# Single-residue edits to an antibody Fv against an Acidithiobacillus SPOR domain-containing protein

The starting design is an antibody Fv that sits against a helix and neighbouring loops of its target, a SPOR domain-containing protein from Acidithiobacillus. All structures and effects described here are computational predictions, not measurements.

Target: MQAPAPEHTAKTAASKKTSVALPGTTCSVAGWYAQQGAFGRLSQATDLSNRLRQGNFSVCIGNLPANALYRVLVGPLPNRQAAAAVAARIHQDKLTRDMGYPQYWSPPQ

Starting design: VH: DVQLVESGGGLVQPGGSLRLSCTVSGISVSSNYMTWVRQAPGKGLEYIGYISLSGNANYADSVKGRFTISKDTSKNTVYLQMNSLRAEDTAVYYCARDGGIILAPDLWGQGTLVTVSS VL: DIQMTQSPSTLSASVGDRVTITCQSSQNNPLSGLLSWYQQKPGKAPKLLIYWASRLQSGVPSRFSGSGSGTEFTLTISSLQPDDFATYYCAGGDISGWITFGQGTKLEIK

In silico complex, binder last:
Amino acid sequence: MQAPAPEHTAKTAASKKTSVALPGTTCSVAGWYAQQGAFGRLSQATDLSNRLRQGNFSVCIGNLPANALYRVLVGPLPNRQAAAAVAARIHQDKLTRDMGYPQYWSPPQ
Amino acid sequence: DVQLVESGGGLVQPGGSLRLSCTVSGISVSSNYMTWVRQAPGKGLEYIGYISLSGNANYADSVKGRFTISKDTSKNTVYLQMNSLRAEDTAVYYCARDGGIILAPDLWGQGTLVTVSS
Amino acid sequence: DIQMTQSPSTLSASVGDRVTITCQSSQNNPLSGLLSWYQQKPGKAPKLLIYWASRLQSGVPSRFSGSGSGTEFTLTISSLQPDDFATYYCAGGDISGWITFGQGTKLEIK
């Protein structure tokens, strides 16, 4: 984790420091997305998000309270078929190694 | 501001060759699919082809083997090399960007006219 | 190879009218959500209005709307304005990035 949590006494312990999701990069809209990966560290999700934005894709990071994974989501899209098409285009563009897949995203309450 | 400017159009005889350029500013041709679309006088739009982020290109059957799409990322420019030109290639040629989640040509140049006539 | 057929070819209407243009694809494209609509005025490049069949492009007036799925799609202008007299094209895409245009619909003032 490289920056975000202003932790004034925690230089430290353990581990590792943040990178950062900006306001507006969180997936707040329910709907279909092309999921491009799920990562245990925010910095990994942020790195992929930046690559996808350089390929001109709209990207947000989804995280659920009960799950430590950061999901890289491209959308929202109007339906599952659109999400599959975007995932295929991203893979065809070699922005990712593995094919992404359509996923319906419901932001946590 | 994003700008796409086509150039290189003009009058050419059948069997001749011509190279069109699309000079792009405000976005990078390395981060966007770039496309060529033509419109014969009084007719509809015809998709000619595209060049992908990695430089792979695909073409309409009507131009395949005669036309080549390429790009020079250092000049932020896309090219359409047209060989063995025919009268039916007479058209306004548009350059367009196709990128991101839209997956359709969403930014267009003003076009350049190519006339193939004896 | 997908073909896109528009109807009508020419449409006459008055300011304030509600108009509908249809576009039919020759195949039930699994990616039929890659359907877009363009407006073109004489001497100008096409302008994207609608993408993904129903999503309004930024800066396009809300009187424009798109709908449809499968093989049949519509563009609707809810209250025609003087600026809307133009030729309209649908375009169907596929997963590879290929686009096929319809033949166009000319919207003329009555």

Numbering runs sequentially along each chain. Heavy-chain Asp98 forms a salt bridge with target Arg89, while heavy-chain Tyr33 rests on target Arg89 and Asp93 and hydrogen-bonds to Gln92 and Asp93. Light-chain Trp52 covers a largely nonpolar target patch comprising Leu77, Pro78, Ala82 and Val86.

## 1. Heavy-chain p.Leu53Arg

Under p.Leu53Arg, predicted binding is unaffected. In CDR-H2, leucine lies against target Asp93 and Leu95. Arginine leaves Leu95, reaches Gly55 and forms a salt bridge with Asp93, perhaps an even trade of nonpolar contact for charge pairing. Leucine stays.

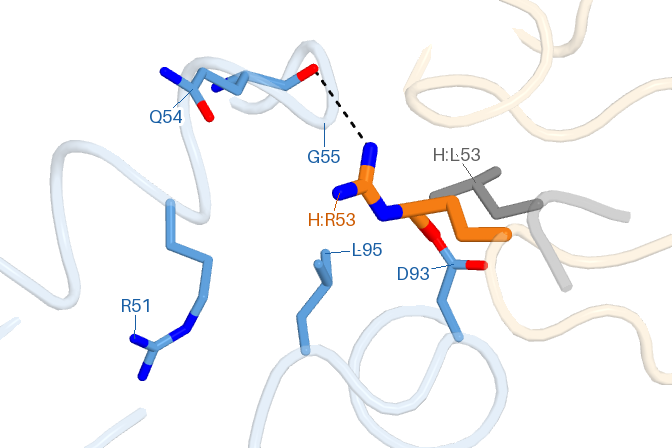
Heavy-chain p.Leu53Arg near target Gly55, Asp93 and Leu95, with the old side chain gray, the new one orange and target residues blue. Here and below, any dashes link polar atoms that lie close in one sampled model; some don't hold up in repeat predictions, and the text doesn't count them.

## 2. Light-chain p.Pro30Asp

There is reason to expect that p.Pro30Asp strengthens binding. In CDR-L1, proline grazes target Gln81, and aspartate only brushes Asn79 and Gln81. The pose shifts, however: heavy-chain Ser52 and the Leu53 backbone gain hydrogen bonds to target Asp93, and Leu53 meets Gly55, while several light-chain contacts disappear. The benefit may therefore be indirect. This mutant becomes the best design so far.

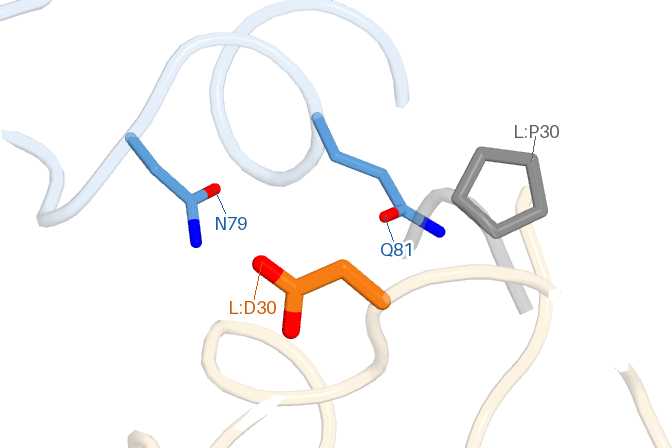
Light-chain p.Pro30Asp near target Asn79 and Gln81, with the old binder superposed on the new pose.

## 3. Heavy-chain p.Gly100Tyr

p.Gly100Tyr gives a worse predicted binder. In CDR-H3, glycine offers only a backbone hydrogen bond to target Arg89. Tyrosine keeps it, packs against Phe57, Arg89, Ile90 and Asp93, and adds hydrogen bonds. Yet heavy-chain Asn32, Ser52 and Leu53 lose contacts, suggesting that the rigid ring displaces its neighbours. The edit is dropped.

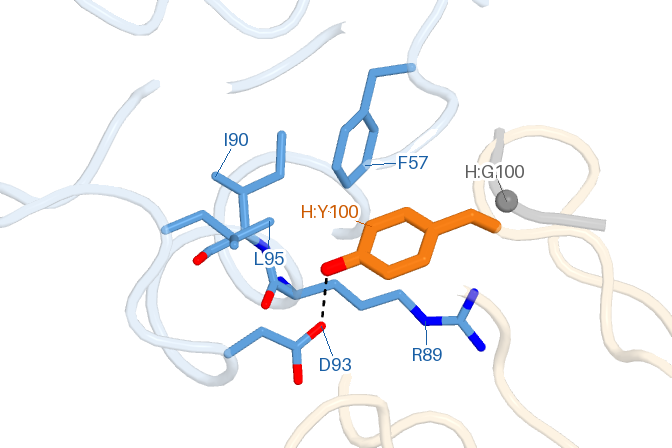
Heavy-chain p.Gly100Tyr among target Phe57, Arg89, Ile90 and Asp93.

## 4. Light-chain p.Ser32Asn

With p.Ser32Asn in place, modelled binding is weaker than for the best design so far. The CDR-L1 serine hydrogen-bonds to target Asn79, whereas asparagine makes no lasting contact. The short hydroxyl probably fits a geometry that the larger amide cannot, and serine stays.

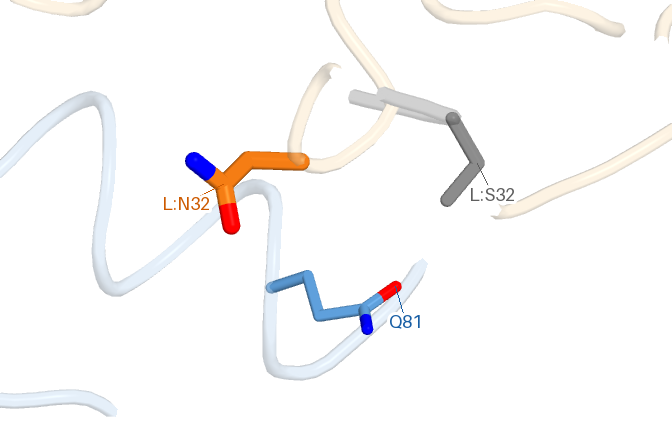
Light-chain p.Ser32Asn near target Gln81, with the old binder superposed on the new pose.

## 5. Light-chain p.Ile95Thr

p.Ile95Thr is expected to leave the complex about as stable as before. The CDR-L3 isoleucine lies on target Ala84 and Ala85; the smaller threonine retains only Ala85. A new hydrogen bond from heavy-chain Tyr33 to the target Arg89 backbone may compensate. The edit is not kept.

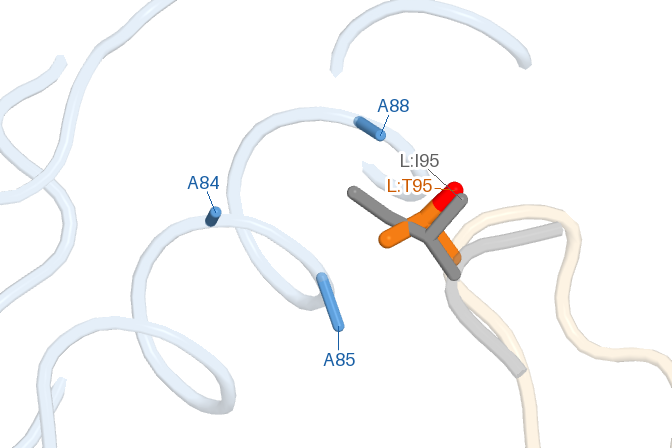
Light-chain p.Ile95Thr beside target Ala84, Ala85 and Ala88.

## 6. Heavy-chain p.Leu103Arg

Applied to this binder, p.Leu103Arg is predicted to be neutral. The CDR-H3 leucine covers target Ala82, Ala85 and Val86. Arginine instead hydrogen-bonds to the Ala85 backbone and lies against the like-charged Arg89, while heavy-chain Tyr33 gains a bond to the Arg89 backbone. These bonds may offset repulsion and lost packing. Leucine stays.

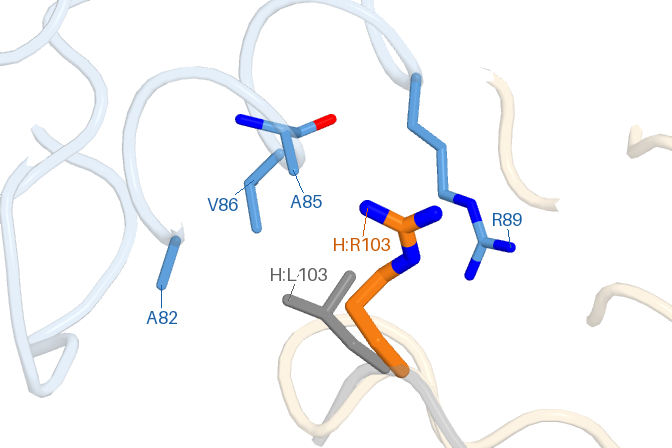
Heavy-chain p.Leu103Arg near target Ala82, Ala85, Val86 and Arg89.

## 7. Heavy-chain p.Ser31Ala

Under p.Ser31Ala, computed binding is essentially unchanged. The CDR-H1 serine hydrogen-bonds to the backbone of target Gln54 and rests on Gly55. Alanine, lacking the hydroxyl, only skims this region, so the bond appears dispensable. Serine is retained.

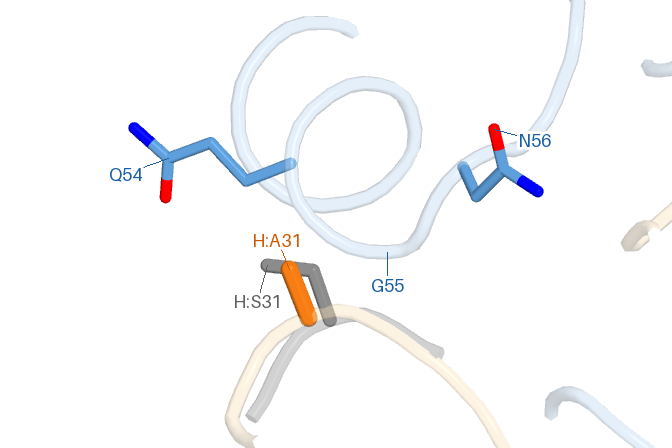
Heavy-chain p.Ser31Ala beside target Gln54, Gly55 and Asn56.

## 8. Heavy-chain p.Asp98Glu

There is reason to expect that p.Asp98Glu makes binding neither stronger nor weaker. Both acids form the CDR-H3 salt bridge with target Arg89, although heavy-chain Gly100 loses its backbone bond to that residue. Charge plausibly matters more than length here. Aspartate stays.

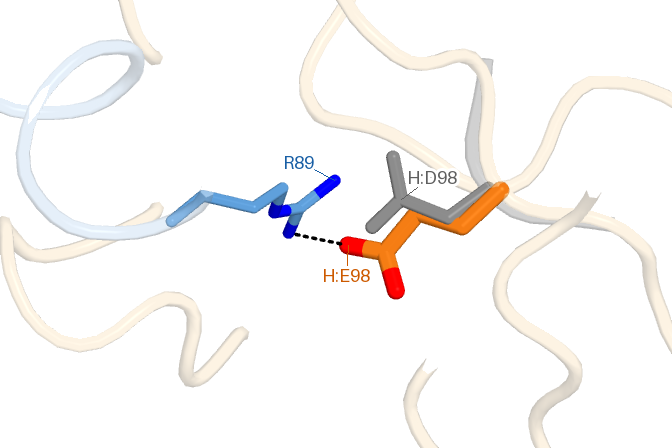
Heavy-chain p.Asp98Glu facing target Arg89.

## 9. Heavy-chain p.Ser31Gln

p.Ser31Gln brings no appreciable change in predicted binding. Glutamine preserves serine's bond to the target Gln54 backbone and leans on Gln54 instead of Gly55. Together with the alanine mutant, this suggests a permissive position. The edit is set aside.

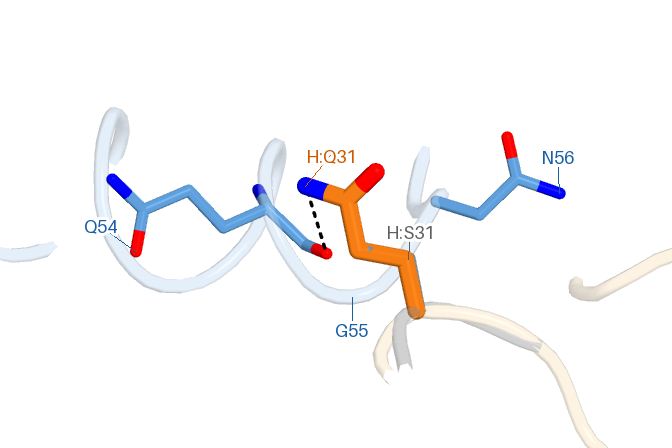
Heavy-chain p.Ser31Gln beside target Gln54, Gly55 and Asn56.

## 10. Light-chain p.Ile95Leu

With p.Ile95Leu in place, predicted binding roughly matches the best design so far. Leucine covers target Ala84 and Ala85 just as isoleucine does. Since threonine is also tolerated, this helical surface seems undemanding about shape. Isoleucine stays.

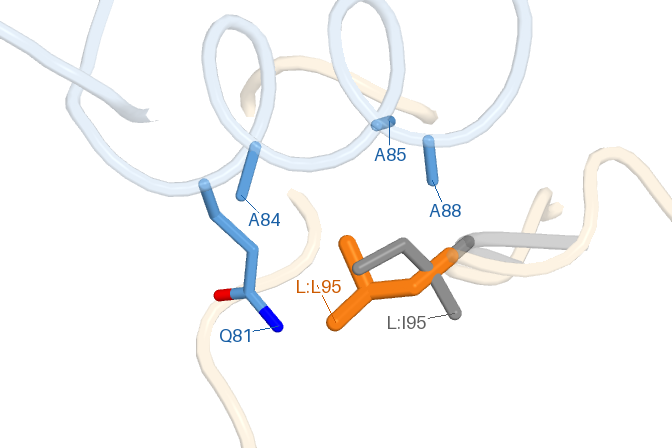
Light-chain p.Ile95Leu near target Gln81, Ala84, Ala85 and Ala88.

## 11. Heavy-chain p.Tyr33Trp

p.Tyr33Trp is expected to strengthen the complex greatly. In CDR-H1, tryptophan keeps tyrosine's packing on target Arg89 and Asp93 and a hydrogen bond to Asp93, while replacing the bond to Gln92 with packing. The broader indole probably covers this helical face more fully.

CDR-H2 also adjusts. Heavy-chain Tyr50 settles against target Gln92, and heavy-chain Ser54 gains a bond to the Gln92 backbone and contact with Lys94, although Ser52 and Ser54 give up bonds to Asp93. This mutant becomes the best design so far.

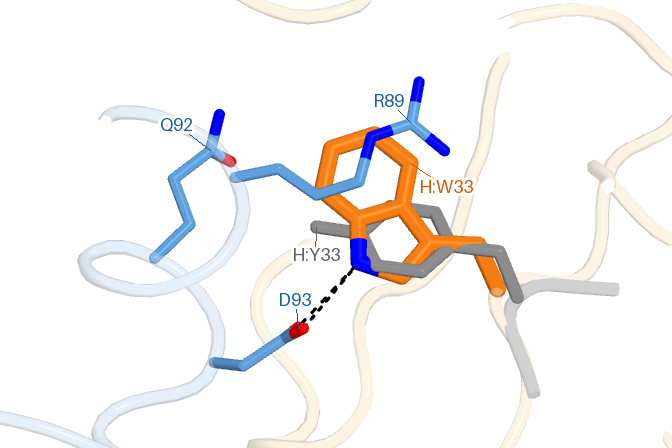
Heavy-chain p.Tyr33Trp against target Arg89, Gln92 and Asp93.

## 12. Heavy-chain p.Asn56Ser

Applied to this binder, p.Asn56Ser is predicted to be neutral. The CDR-H2 asparagine hydrogen-bonds to target Gln92, which the shorter serine scarcely reaches. The bond may add little because other binder residues already engage Gln92. Asparagine stays.

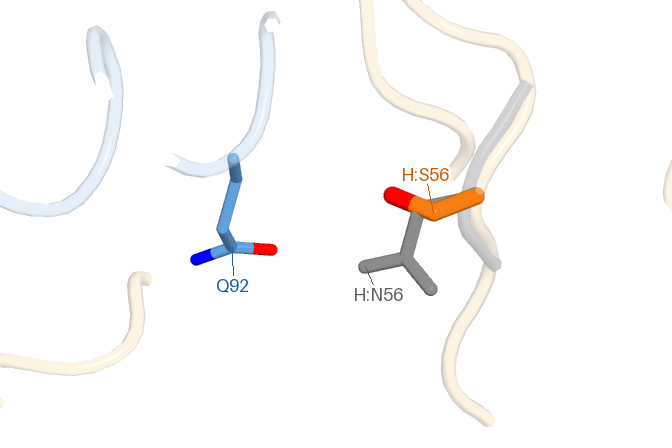
Heavy-chain p.Asn56Ser near target Gln92.

## 13. Heavy-chain p.Gly100Gln

Under p.Gly100Gln, predicted binding is better. Glycine now makes only glancing contact with target Arg89. Glutamine packs against Asn56 and Phe57 and hydrogen-bonds to the Gly55 backbone, Arg89 and Asp93, linking loop and helix. Heavy-chain Ser31 switches its bond from target Gln54 to Asn56, and heavy-chain Ile101 moves from target Val86 to Ser58.

A slim, flexible amide may fit where tyrosine is too bulky, though the two are assessed in different backgrounds. This mutant becomes the best design so far.

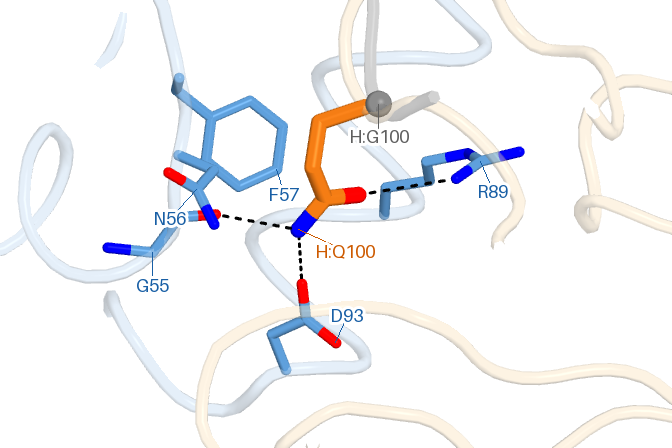
Heavy-chain p.Gly100Gln among target Gly55, Asn56, Phe57, Arg89 and Asp93.

## 14. Heavy-chain p.Ser54Glu

There is reason to expect that p.Ser54Glu weakens binding. Glutamate keeps the CDR-H2 serine's packing on target Asp93 and Lys94 but loses its bond to the Gln92 backbone and forms no salt bridge with Lys94. Heavy-chain Ser31 and Tyr50 also lose contacts. Repulsion from Asp93 may contribute, and serine stays.

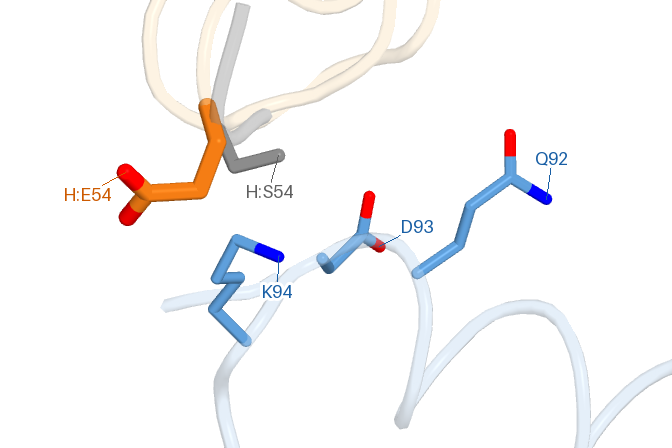
Heavy-chain p.Ser54Glu near target Gln92, Asp93 and Lys94.

## 15. Heavy-chain p.Gly99Pro

p.Gly99Pro leaves predicted binding about the same. The CDR-H3 glycine hardly meets target Arg89, whereas the backbones of proline and heavy-chain Asp98 both hydrogen-bond to it. Lost contacts from heavy-chain Asn32 to target Asn56 and heavy-chain Leu103 to target Ala82 may cancel that gain. Glycine stays.

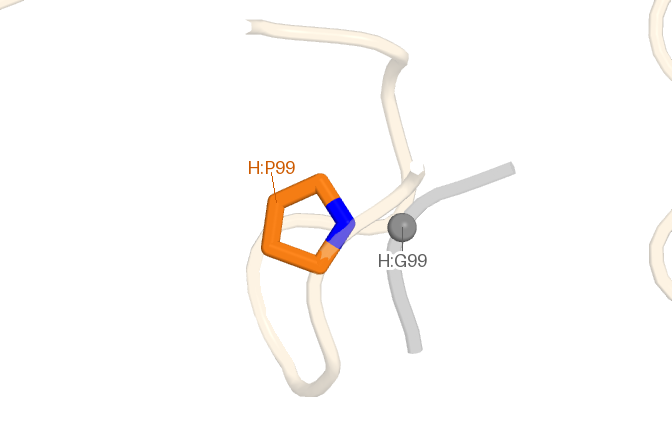
Heavy-chain p.Gly99Pro, with no target residue close enough to be drawn.

## 16. Heavy-chain p.Leu53Val

With p.Leu53Val in place, modelled binding is weaker than for the best design so far. Leucine spans target Gly55 and Asp93, with a backbone bond to the latter; valine retains only the Asp93 packing. Heavy-chain Asn32, Trp33 and Tyr50 lose contacts too. Given the earlier tolerance of arginine, valine is probably too short. Leucine stays.

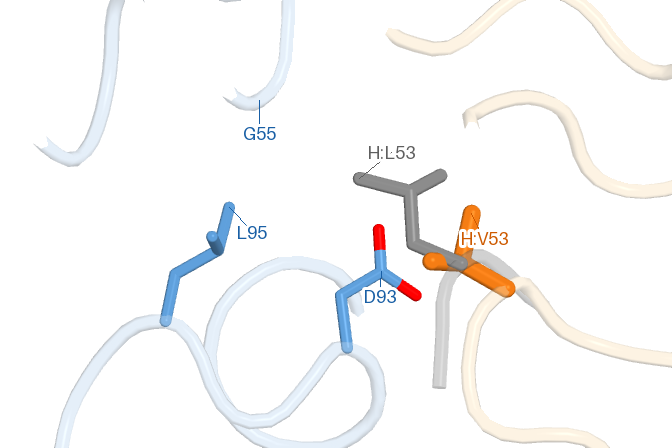
Heavy-chain p.Leu53Val near target Gly55, Asp93 and Leu95.

## Final design and target preferences

The best design overall carries light-chain p.Pro30Asp and heavy-chain p.Tyr33Trp/p.Gly100Gln. It is predicted to bind far better than the start, with a confidently modelled interface.

Final design: VH: DVQLVESGGGLVQPGGSLRLSCTVSGISVSSNWMTWVRQAPGKGLEYIGYISLSGNANYADSVKGRFTISKDTSKNTVYLQMNSLRAEDTAVYYCARDGQIILAPDLWGQGTLVTVSS VL: DIQMTQSPSTLSASVGDRVTITCQSSQNNDLSGLLSWYQQKPGKAPKLLIYWASRLQSGVPSRFSGSGSGTEFTLTISSLQPDDFATYYCAGGDISGWITFGQGTKLEIK

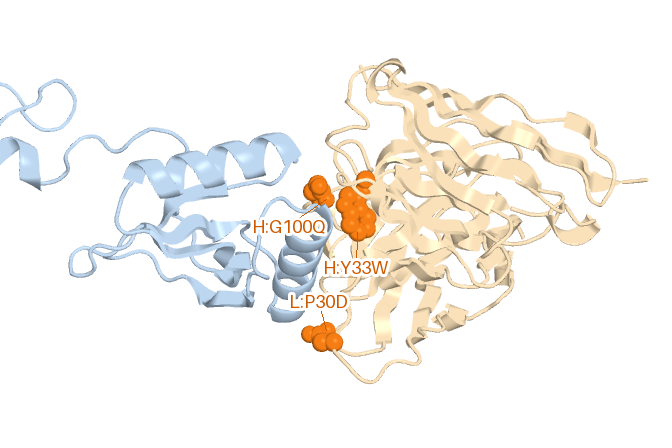
The final complex, with the target pale blue, the binder pale orange and side chains differing from the start as orange spheres.

The predictions favor an interface centred on target Arg89, Gln92 and Asp93. These are best served by tryptophan at heavy-chain 33, an acid at heavy-chain 98, and glutamine at heavy-chain 100, which also reaches target Gly55 through Phe57. Heavy-chain 53 appears to need at least leucine's reach, and heavy-chain 54 and light-chain 32 a small hydroxyl. Aspartate at light-chain 30 seems to help indirectly. Heavy-chain 31 and light-chain 95 tolerate varied side chains.

The predictions disfavor tyrosine at heavy-chain 100, valine at heavy-chain 53, glutamate at heavy-chain 54 and asparagine at light-chain 32. Added contacts appear worthwhile chiefly when the surrounding network around target Asn56, Gln92 and Asp93 is preserved.